Biochemist: What is the target, and where is the site?

Structural biologist: It is Protein MIX23 from Neoptera, or possibly one domain of it. The site is mostly helical, mixing nonpolar, polar and charged side chains. All the structures and binding effects here are computed, with none measured.

Biochemist: The target sequence is MATTSVQCGDFLEFQDLLKKMRLIDDKIIYMLNTTIPTESFKGQVDPTAQCKDLFQQIESEHAHRERAITKCLNVTKEKVMHMKKLKDNGDESTTLLKNLRKEQNKLRLLQSELNIEEVVRKRTVQVYYERCRGFYKPPHMDT

The starting binder, a nanobody, is QVQLVESGGGLVQPGRSLRLSCAASGYSISFFGLAWYRQAPGKQRELVASINLLGSTSYADSVKGRFTISRDNGKNTVYLQMNSLKPEDTAVYYCNVGSGSYWGQGTQVTVSS

The predicted pose of the binder on its target:
């Protein structure tokens, strides 16, 4: 994680970073599907400890990604608001209008990344629940 | 029957380096996230560094750029390389496996001239 100082400048780089960060969910699902069903390799792993650890990782990694997307959304909203004020005050330059349209599109794509994040989280949590309900019930999860 | 044994602590001068090791027995660390915590006298235990299942690392602001956590699943061991040590790094360092499920007994690090 190297304390991901996530920059909101280049959206394609930001999007690639999110894709890499989301690989942890694939690994968690792999661990849930391979380690837990084998009775934790017959005493090599405590399934309660592993389920507790996996849930903590699901929650912390999702929270980290959600914070990064939200921070970038807020930066982008401020840029759009500023450029709209310049336009409303009579600035008709083609550069301003092009940049405004580009930032408005970035805003829409960032909202889409939040929706993707929720889909990823729901998928991971569903597998988690199916595999871990007999071993560990997280304090924040409804029965 | 699950044991975590820390080693590598000691007394060192400011600016020097130490490498902490935490060897696990009784189970494989490859299934868990790993972390190092520290506790200075009169203070609460704080997270220093963590490493997840994919090897991604996270660090407290006070140690970024100076400390490096790593894992060697083949040796069932987690490491903390501590460079450019400062007196404020003085603490008992604890190895943690499984988000609080398993703890070592700690190793003392003292940075003093």
């Amino acid at each position: 994680m190297a304390t991901t100082s996530v920059q909101c400048g280049d959206f394609l780089e930001f999007q690639d970073l999110l894709k890499k960060m989301r690989l942890i969910d694939d690994k968690i699902i792999y661990m849930l599907n391979t380690t837990i069903p084998t009775e934790s390799f017959k005493g090599q792993v405590d399934p309660t400890a592993q389920c507790k650890d996996l849930f903590q990782q699901i929650e912390s990694e999702h929270a980290h990604r959600e914070r990064a997307i939200t921070k970038c959304l807020n930066v982008t909203k401020e840029k759009v608001m500023h450029m709209k004020k310049l336009k409303d005050n009579g600035d008709e330059s083609t550069t301003l209008l092009k940049n405004l349209r580009k930032e408005q599109n970035k805003l829409r794509l960032l909202q889409s990344e939040l929706n993707i994040e929720e889909v990823v989280r729901k998928r991971t949590v569903q597998v988690y629940y199916e595999r871990c309900r007999g071993f560990y019930k997280p304090p924040h999860m409804d029965t | 029957q699950v044991q975590l044994v820390e080693s590598g602590g000691g007394l060192v001068q400011p600016g020097r380096s130490l490498r902490l090791s935490c060897a696990a027995s009784g189970y494989s660390i490859s299934f868990f996230g790993l972390a190092w915590y520290r506790q200075a006298p009169g203070k609460q235990r704080e997270l220093v560094a963590s490493i997840n299942l994919l090897g991604s690392t996270s660090y407290a602001d006070s140690v970024k750029g100076r400390f490096t956590i790593s894992r060697d699943n083949g040796k069932n061991t987690v490491y903390l390389q501590m460079n450019s040590l400062k007196p404020e790094d003085t603490a008992v360092y604890y190895c943690n496996v499984g988000s609080g499920s398993y703890w070592g007994q700690g190793t003392q690090v003292t940075v003093s001239s």

Numbering is sequential along each chain, and mutations are always the binder's. The first design has L54R and G98S. Leu54, in CDR2, rests on target Leu23, Ile24 and Lys27, while Gly98, in CDR3, grazes target Ala49 and Asp53. Do these mutations improve or spoil binding?

Structural biologist: They are predicted to spoil it badly, leaving no reliable pose. Arginine may be unwelcome beside two nonpolar residues and a lysine, though G98S could contribute.

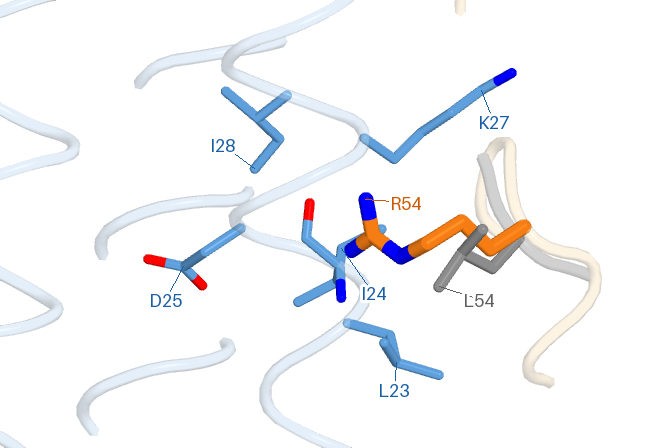
L54R overlaid on the starting pose near target Leu23, Ile24 and Lys27, with old side chains gray, new ones orange and target residues blue. Only one of the repeated predictions is pictured each time, with dashes for its possible hydrogen bonds; some don't hold up in repeat predictions, and the text doesn't count them.

Biochemist: Take F32Y, L53S and T57V. Phe32, in CDR1, lies against target Val45, Ala49, Gln50 and Asp53. In CDR2, Leu53 meets target Lys27 and Gln57, and Thr57 brushes the target's N-terminus. Should I expect a change?

Structural biologist: Yes, for the worse, with no dependable placement. Added hydroxyls and a smaller residue 53 may disrupt packing.

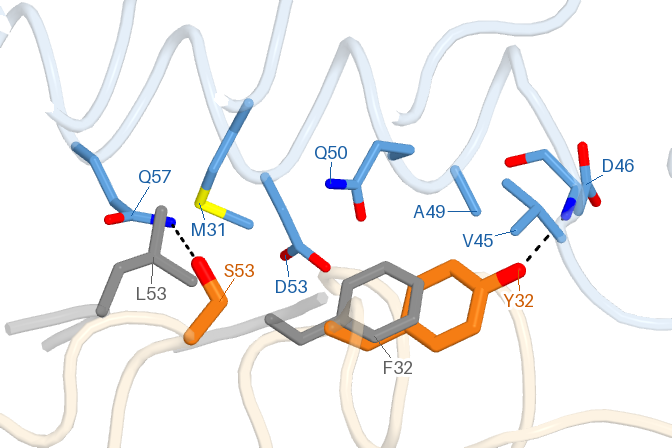
F32Y and L53S near target Val45, Gln50 and Gln57.

Biochemist: Now F31Y, S56F and S58H. Phe31 contacts target Met31, Thr35, Phe41 and Val45. Ser56 skims target Met1, and Ser58 has no stable partner. Does this undermine the starting design?

Structural biologist: No, it builds on it in the prediction and becomes the current lead. Tyr31 keeps those contacts and gains a backbone hydrogen bond with target Gln50. Phe56 reaches target Lys20 and Met21, and His58 hydrogen-bonds to target Glu61. The longer CDR2 side chains plausibly widen the interface, but no mutation can take sole credit.

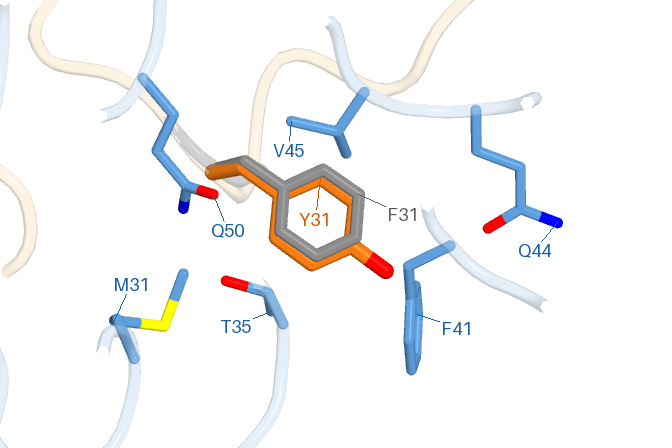
F31Y among target Met31, Thr35, Phe41 and Val45.

Biochemist: With S28D and Y102M, Ser28 has no consistent contact and Tyr102 leans on target Ala49. Improvement or liability?

Structural biologist: Neither; it is predicted to be about neutral, so the lead stays. Asp28 and Met102 find no lasting partners, and binder Ser101 leaves target Ala49, suggesting that these contacts matter little.

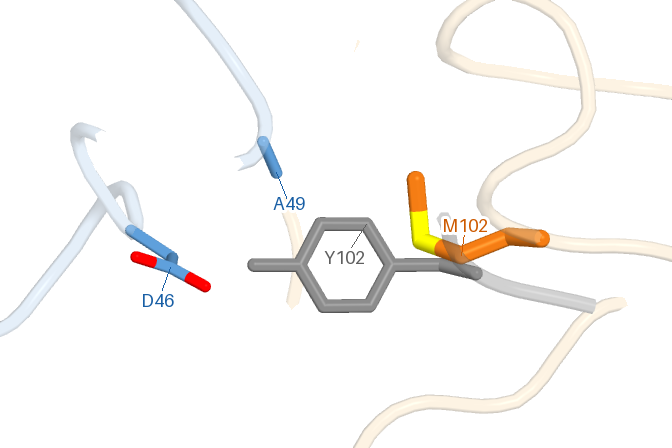
Y102M beside target Asp46 and Ala49.

Biochemist: Consider L53V and S99K. Leu53 contacts target Lys27 and Gln57. Ser99 hydrogen-bonds to target Asp53 and nestles against it and Gln56. Do they help or hurt?

Structural biologist: They hurt predicted binding. Val53 keeps a backbone bond with target Gln57 but shifts its packing to target Met31. Lys99 retains only target Gln56. Despite its favorable charge, lysine may be too long to replace serine against the aspartate.

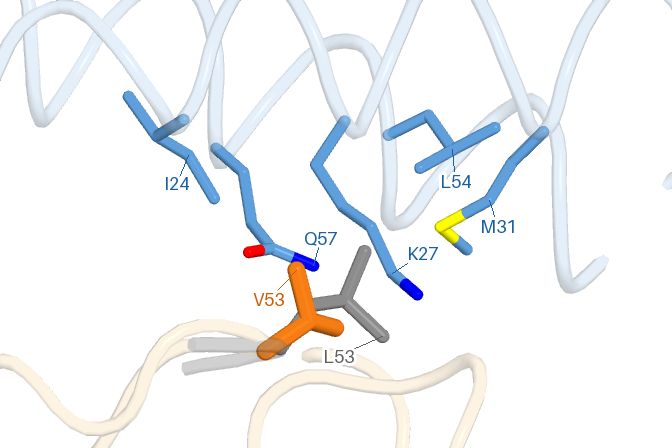
L53V near target Lys27, Met31 and Gln57.

Biochemist: What about N52T, G98F and S99R? Asn52 touches target Ile24 and hydrogen-bonds to target Glu61, while Gly98 and Ser99 adjoin target Asp53. Is binding left intact?

Structural biologist: No, it is predicted to be far worse, without a convincing pose. Two bulky residues may crowd CDR3, and threonine may fall short of the glutamate.

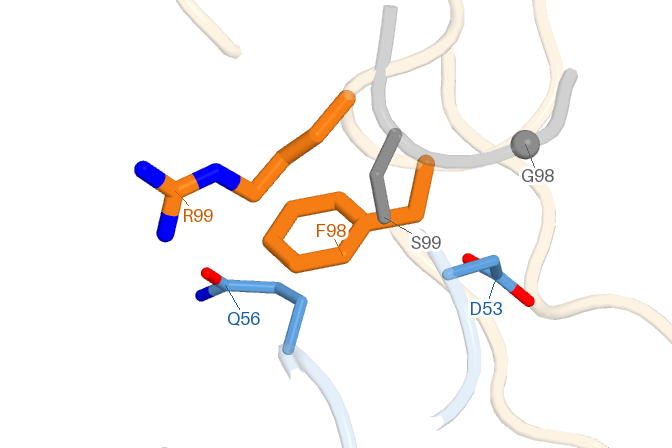
S99R and G98F overlaid on the lead's pose by target Asp53 and Gln56.

Biochemist: L54M and G98K replace the leucine on target Leu23, Ile24 and Lys27 and the glycine near target Asp53. Do they undermine the current lead?

Structural biologist: Yes, modelled binding is worse. Met54 keeps all three contacts, but Lys98 only skirts the surface. Ser99 loses its bond to target Asp53 and its contact with target Gln56, and Tyr31 its bond with target Gln50. The lysine may be displacing CDR3.

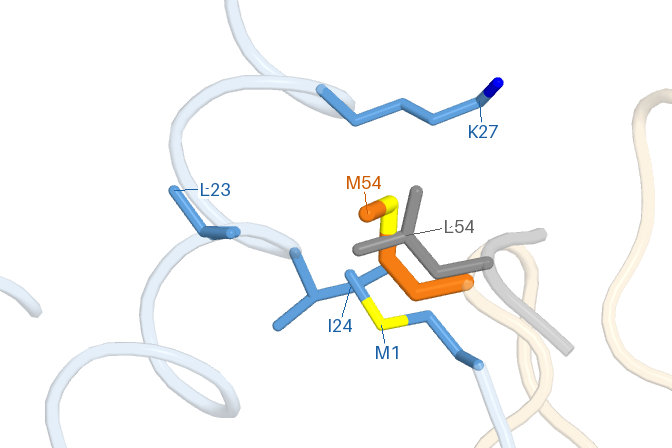
L54M against target Leu23, Ile24 and Lys27.

Biochemist: S28L changes a serine without a partner, and L54Q that same leucine. Gain or liability?

Structural biologist: A large predicted liability, with no trustworthy pose. Like arginine, glutamine puts a polar group on a largely nonpolar patch, a likely cost, though S28L is not excluded.

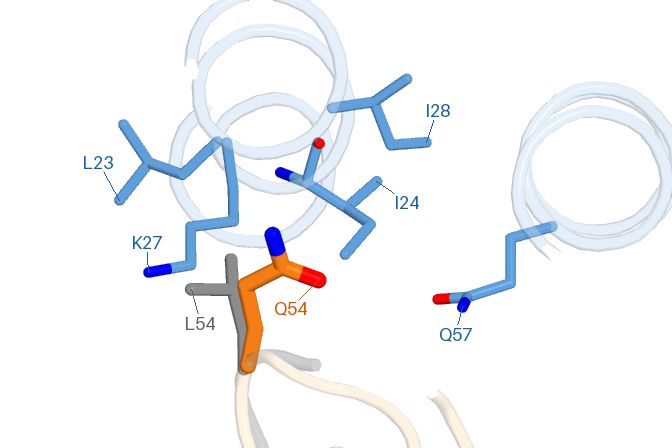
L54Q overlaid on the lead's pose near target Leu23, Ile24 and Lys27.

Biochemist: Next are L54V, at that patch again, and F56I, whose phenylalanine covers target Lys20 and Met21. Do they improve or spoil binding?

Structural biologist: They improve predicted binding, giving a new lead. Val54 holds the same three target residues. Ile56 keeps only target Met21, and Tyr31 loses its bond with target Gln50. Compact branched side chains may fit better, but the contacts do not explain the gain.

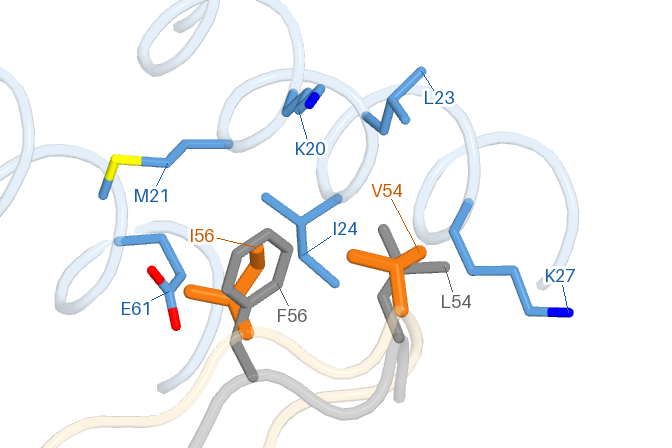
L54V and F56I near target Met21, Leu23, Ile24 and Lys27.

Biochemist: Then Y27L, S99Q and S101I. Tyr27 grazes target Gln44, Ser99 bonds to target Asp53 through backbone and side chain, and Ser101 brushes target Ala49 and Lys52. Should binding change?

Structural biologist: Yes, much for the worse in the prediction. Leu27 stays marginal, Ile101 settles on target Ala49 and Lys52, and Gln99 bonds to target Gln56 while abandoning Asp53. The new contacts apparently cannot replace the aspartate.

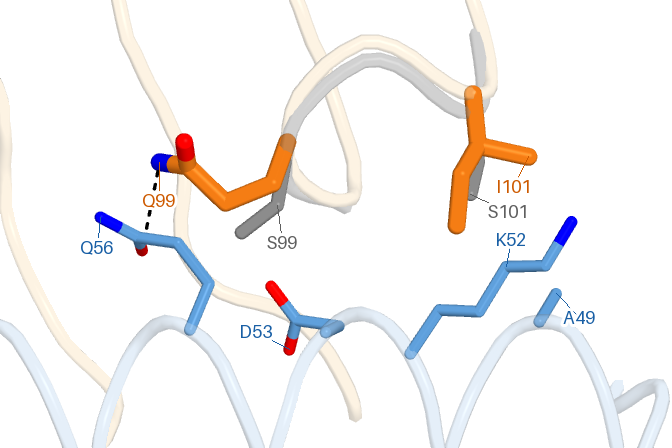
S99Q and S101I near target Ala49, Lys52, Asp53 and Gln56.

Biochemist: In F32Y with L53G, Phe32 sits on target Ala49, Gln50 and Asp53, and Leu53 on target Ile24, Lys27 and Gln57. Does this undercut the lead?

Structural biologist: Yes, severely, by prediction, and the placement becomes uncertain. Glycine removes a well-packed side chain. Both designs with F32Y also shrink residue 53, so the tyrosine's own effect is unknown.

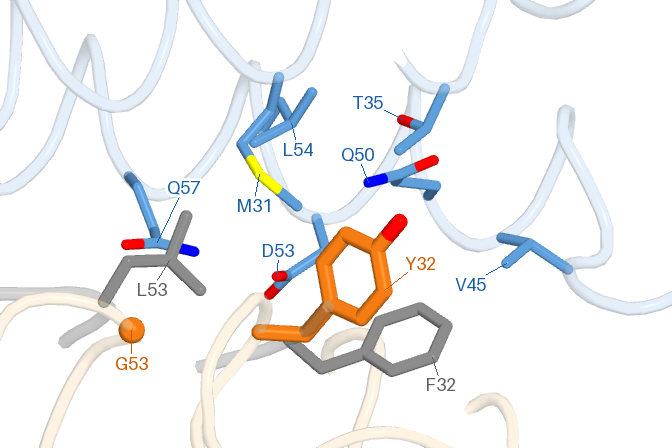
F32Y and L53G overlaid on the lead's pose near target Gln50, Asp53 and Gln57.

Biochemist: And Y27V with G33Q, both in CDR1? Tyr27 just reaches target Gln44, and Gly33 makes a backbone bond with target Asp53. Benefit or liability?

Structural biologist: A predicted benefit, and this becomes the lead. Val27 has no regular contact. Gln33 keeps the backbone bond, hydrogen-bonds to target Gln56 and lies along target Gln57. An amide suits those glutamines and probably helps, although Y27V may contribute.

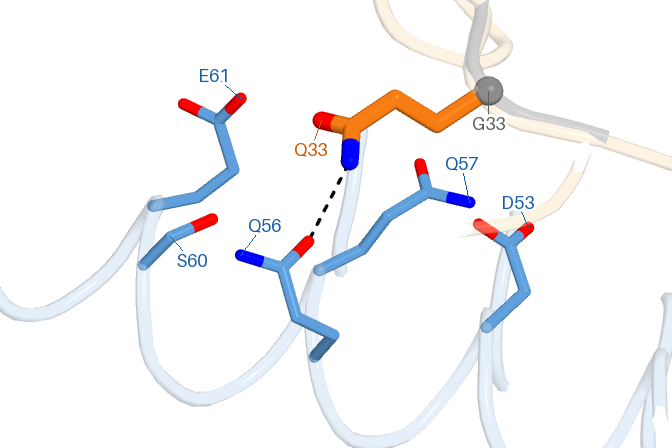
G33Q beside target Asp53, Gln56 and Gln57.

Biochemist: For F32E and S99D, Phe32 spans target Val45, Ala49, Gln50 and Asp53, and Ser99 now bonds to target Asp53 and Gln56. Better or worse?

Structural biologist: Far worse in the model, with no credible pose. Both mutations bring negative charge toward the target's aspartate, which likely repels them.

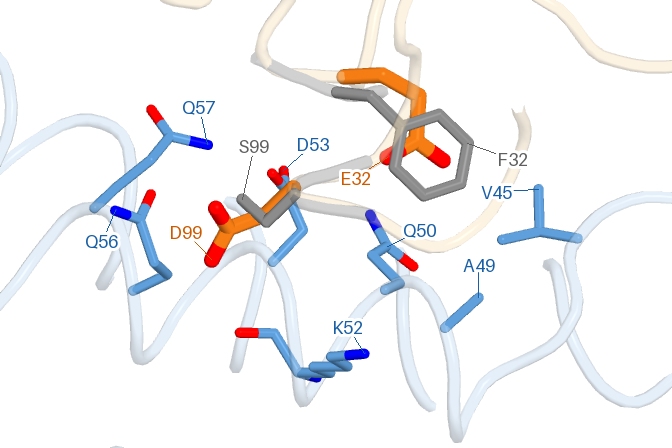
F32E and S99D overlaid on the lead's pose around target Gln50, Asp53 and Gln56.

Biochemist: F32R and Q33N replace that phenylalanine and the glutamine reaching target Gln56 and Gln57. Should I expect binding to hold?

Structural biologist: No, expect a steep decline, with no firm pose. Arginine may pack poorly where the ring sat, and asparagine may be too short.

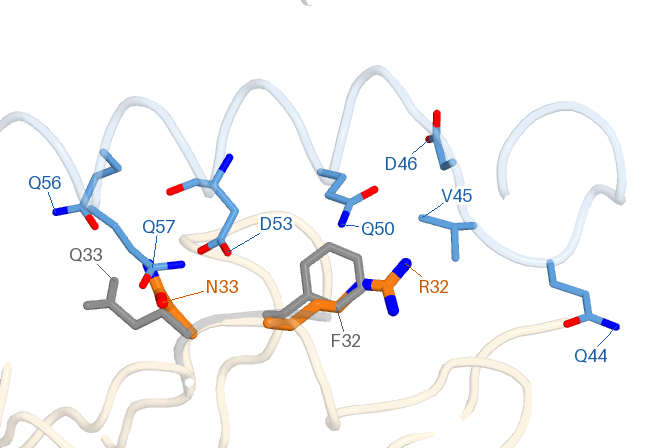
F32R and Q33N overlaid on the lead's pose near target Val45, Asp53 and Gln56.

Biochemist: Y31R, F32A and S99V change the tyrosine on target Met31, Thr35 and Val45, its neighboring ring, and the serine bonded to target Asp53. Do they undermine the lead?

Structural biologist: Yes, heavily, as computed, and no clear pose emerges. Losing two rings and the serine hydroxyl probably removes too much at once.

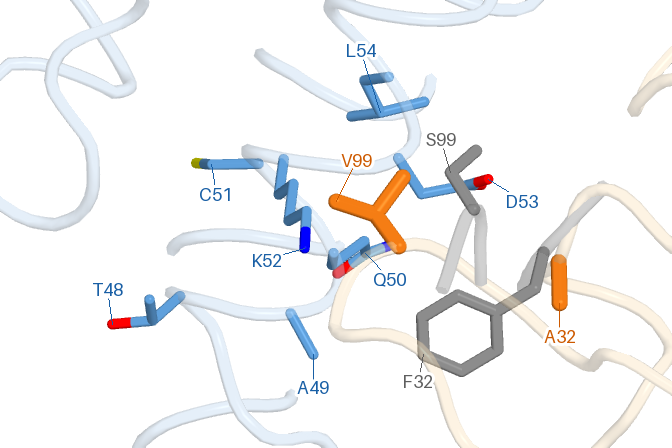
S99V and F32A overlaid on the lead's pose near target Ala49, Gln50 and Asp53.

Biochemist: With I56V, G98V and S99G, Ile56 touches target Met21, and Gly98 and Ser99 lie by target Asp53. Asset or liability?

Structural biologist: A major predicted liability, again lacking a reliable pose. Valine may crowd position 98, while glycine at 99 offers no side chain to bond with.

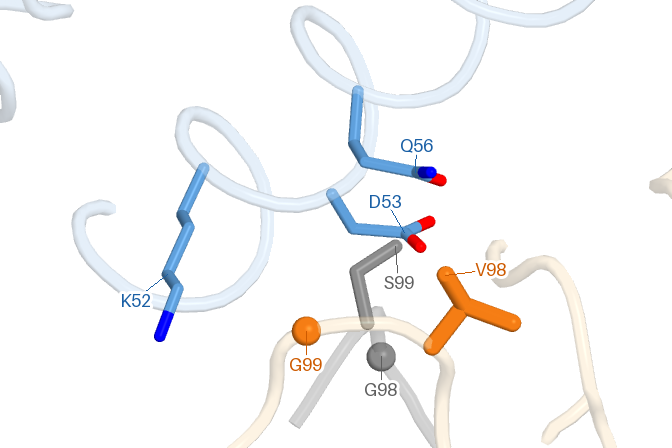
S99G and G98V overlaid on the lead's pose by target Lys52, Asp53 and Gln56.

Biochemist: Consider Q33E, S99Y and S101I. Gln33 and Ser99 both bond to target Asp53 and Gln56, and Ser101 skims target Ala49 and Lys52. Do these improve or spoil binding?

Structural biologist: They greatly spoil predicted binding. Glu33 loses the bond to target Gln56 and sits near the like-charged target Glu61. Tyr99 merely rests on target Gln56. Lost bonds and repulsion seem to outweigh Ile101's packing on target Ala49 and Lys52.

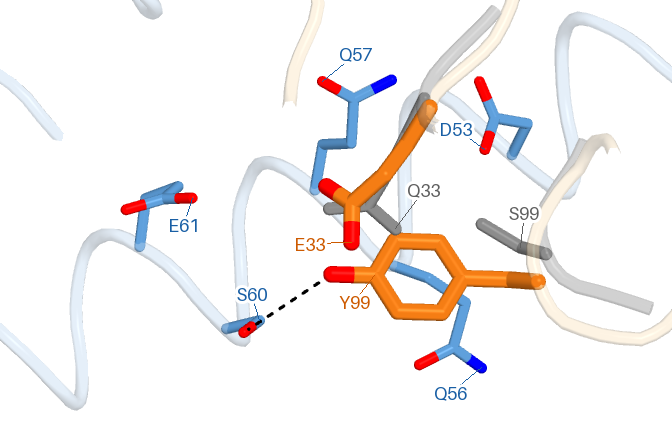
Q33E and S99Y near target Asp53, Gln56 and Glu61.

Biochemist: Which design is best overall?

Structural biologist: The one carrying Y27V, F31Y, G33Q, L54V, S56I and S58H. It has a confidently modelled interface and is predicted to bind far better than the start.

Its sequence is QVQLVESGGGLVQPGRSLRLSCAASGVSISYFQLAWYRQAPGKQRELVASINLVGITHYADSVKGRFTISRDNGKNTVYLQMNSLKPEDTAVYYCNVGSGSYWGQGTQVTVSS

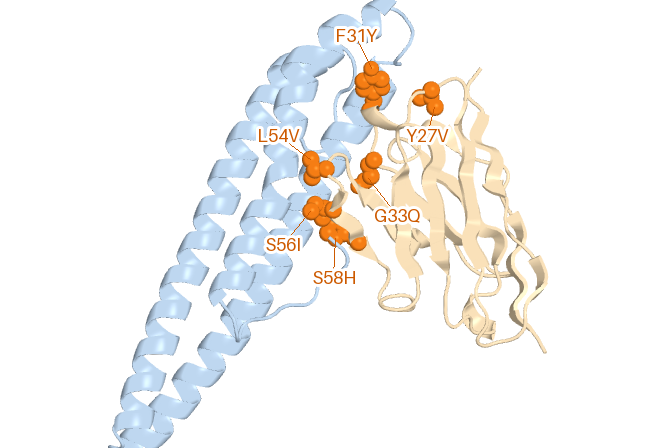
The final complex, with the target pale blue, the binder pale orange and side chains that differ from the start as orange spheres.

Biochemist: What does this target want from a binder?

Structural biologist: The predictions favor aromatic binder residues on the target's surface around Val45, with Tyr31 and Phe32, and aliphatic Leu53, Val54 and Ile56 across target Met21, Leu23, Ile24 and Lys27. They favor neutral hydrogen-bonding groups elsewhere: binder Gln33 and Ser99 at target Asp53 and Gln56, and binder Asn52 and His58 at target Glu61. Binder positions 27 and 102 look more forgiving.

They disfavor polar residues at binder position 54, smaller ones at 53, and acids near target Asp53 or Glu61. Every design replacing binder Phe32, Gly98 or Ser99 fares worse, so the predictions favor keeping them, though each replacement comes with other mutations.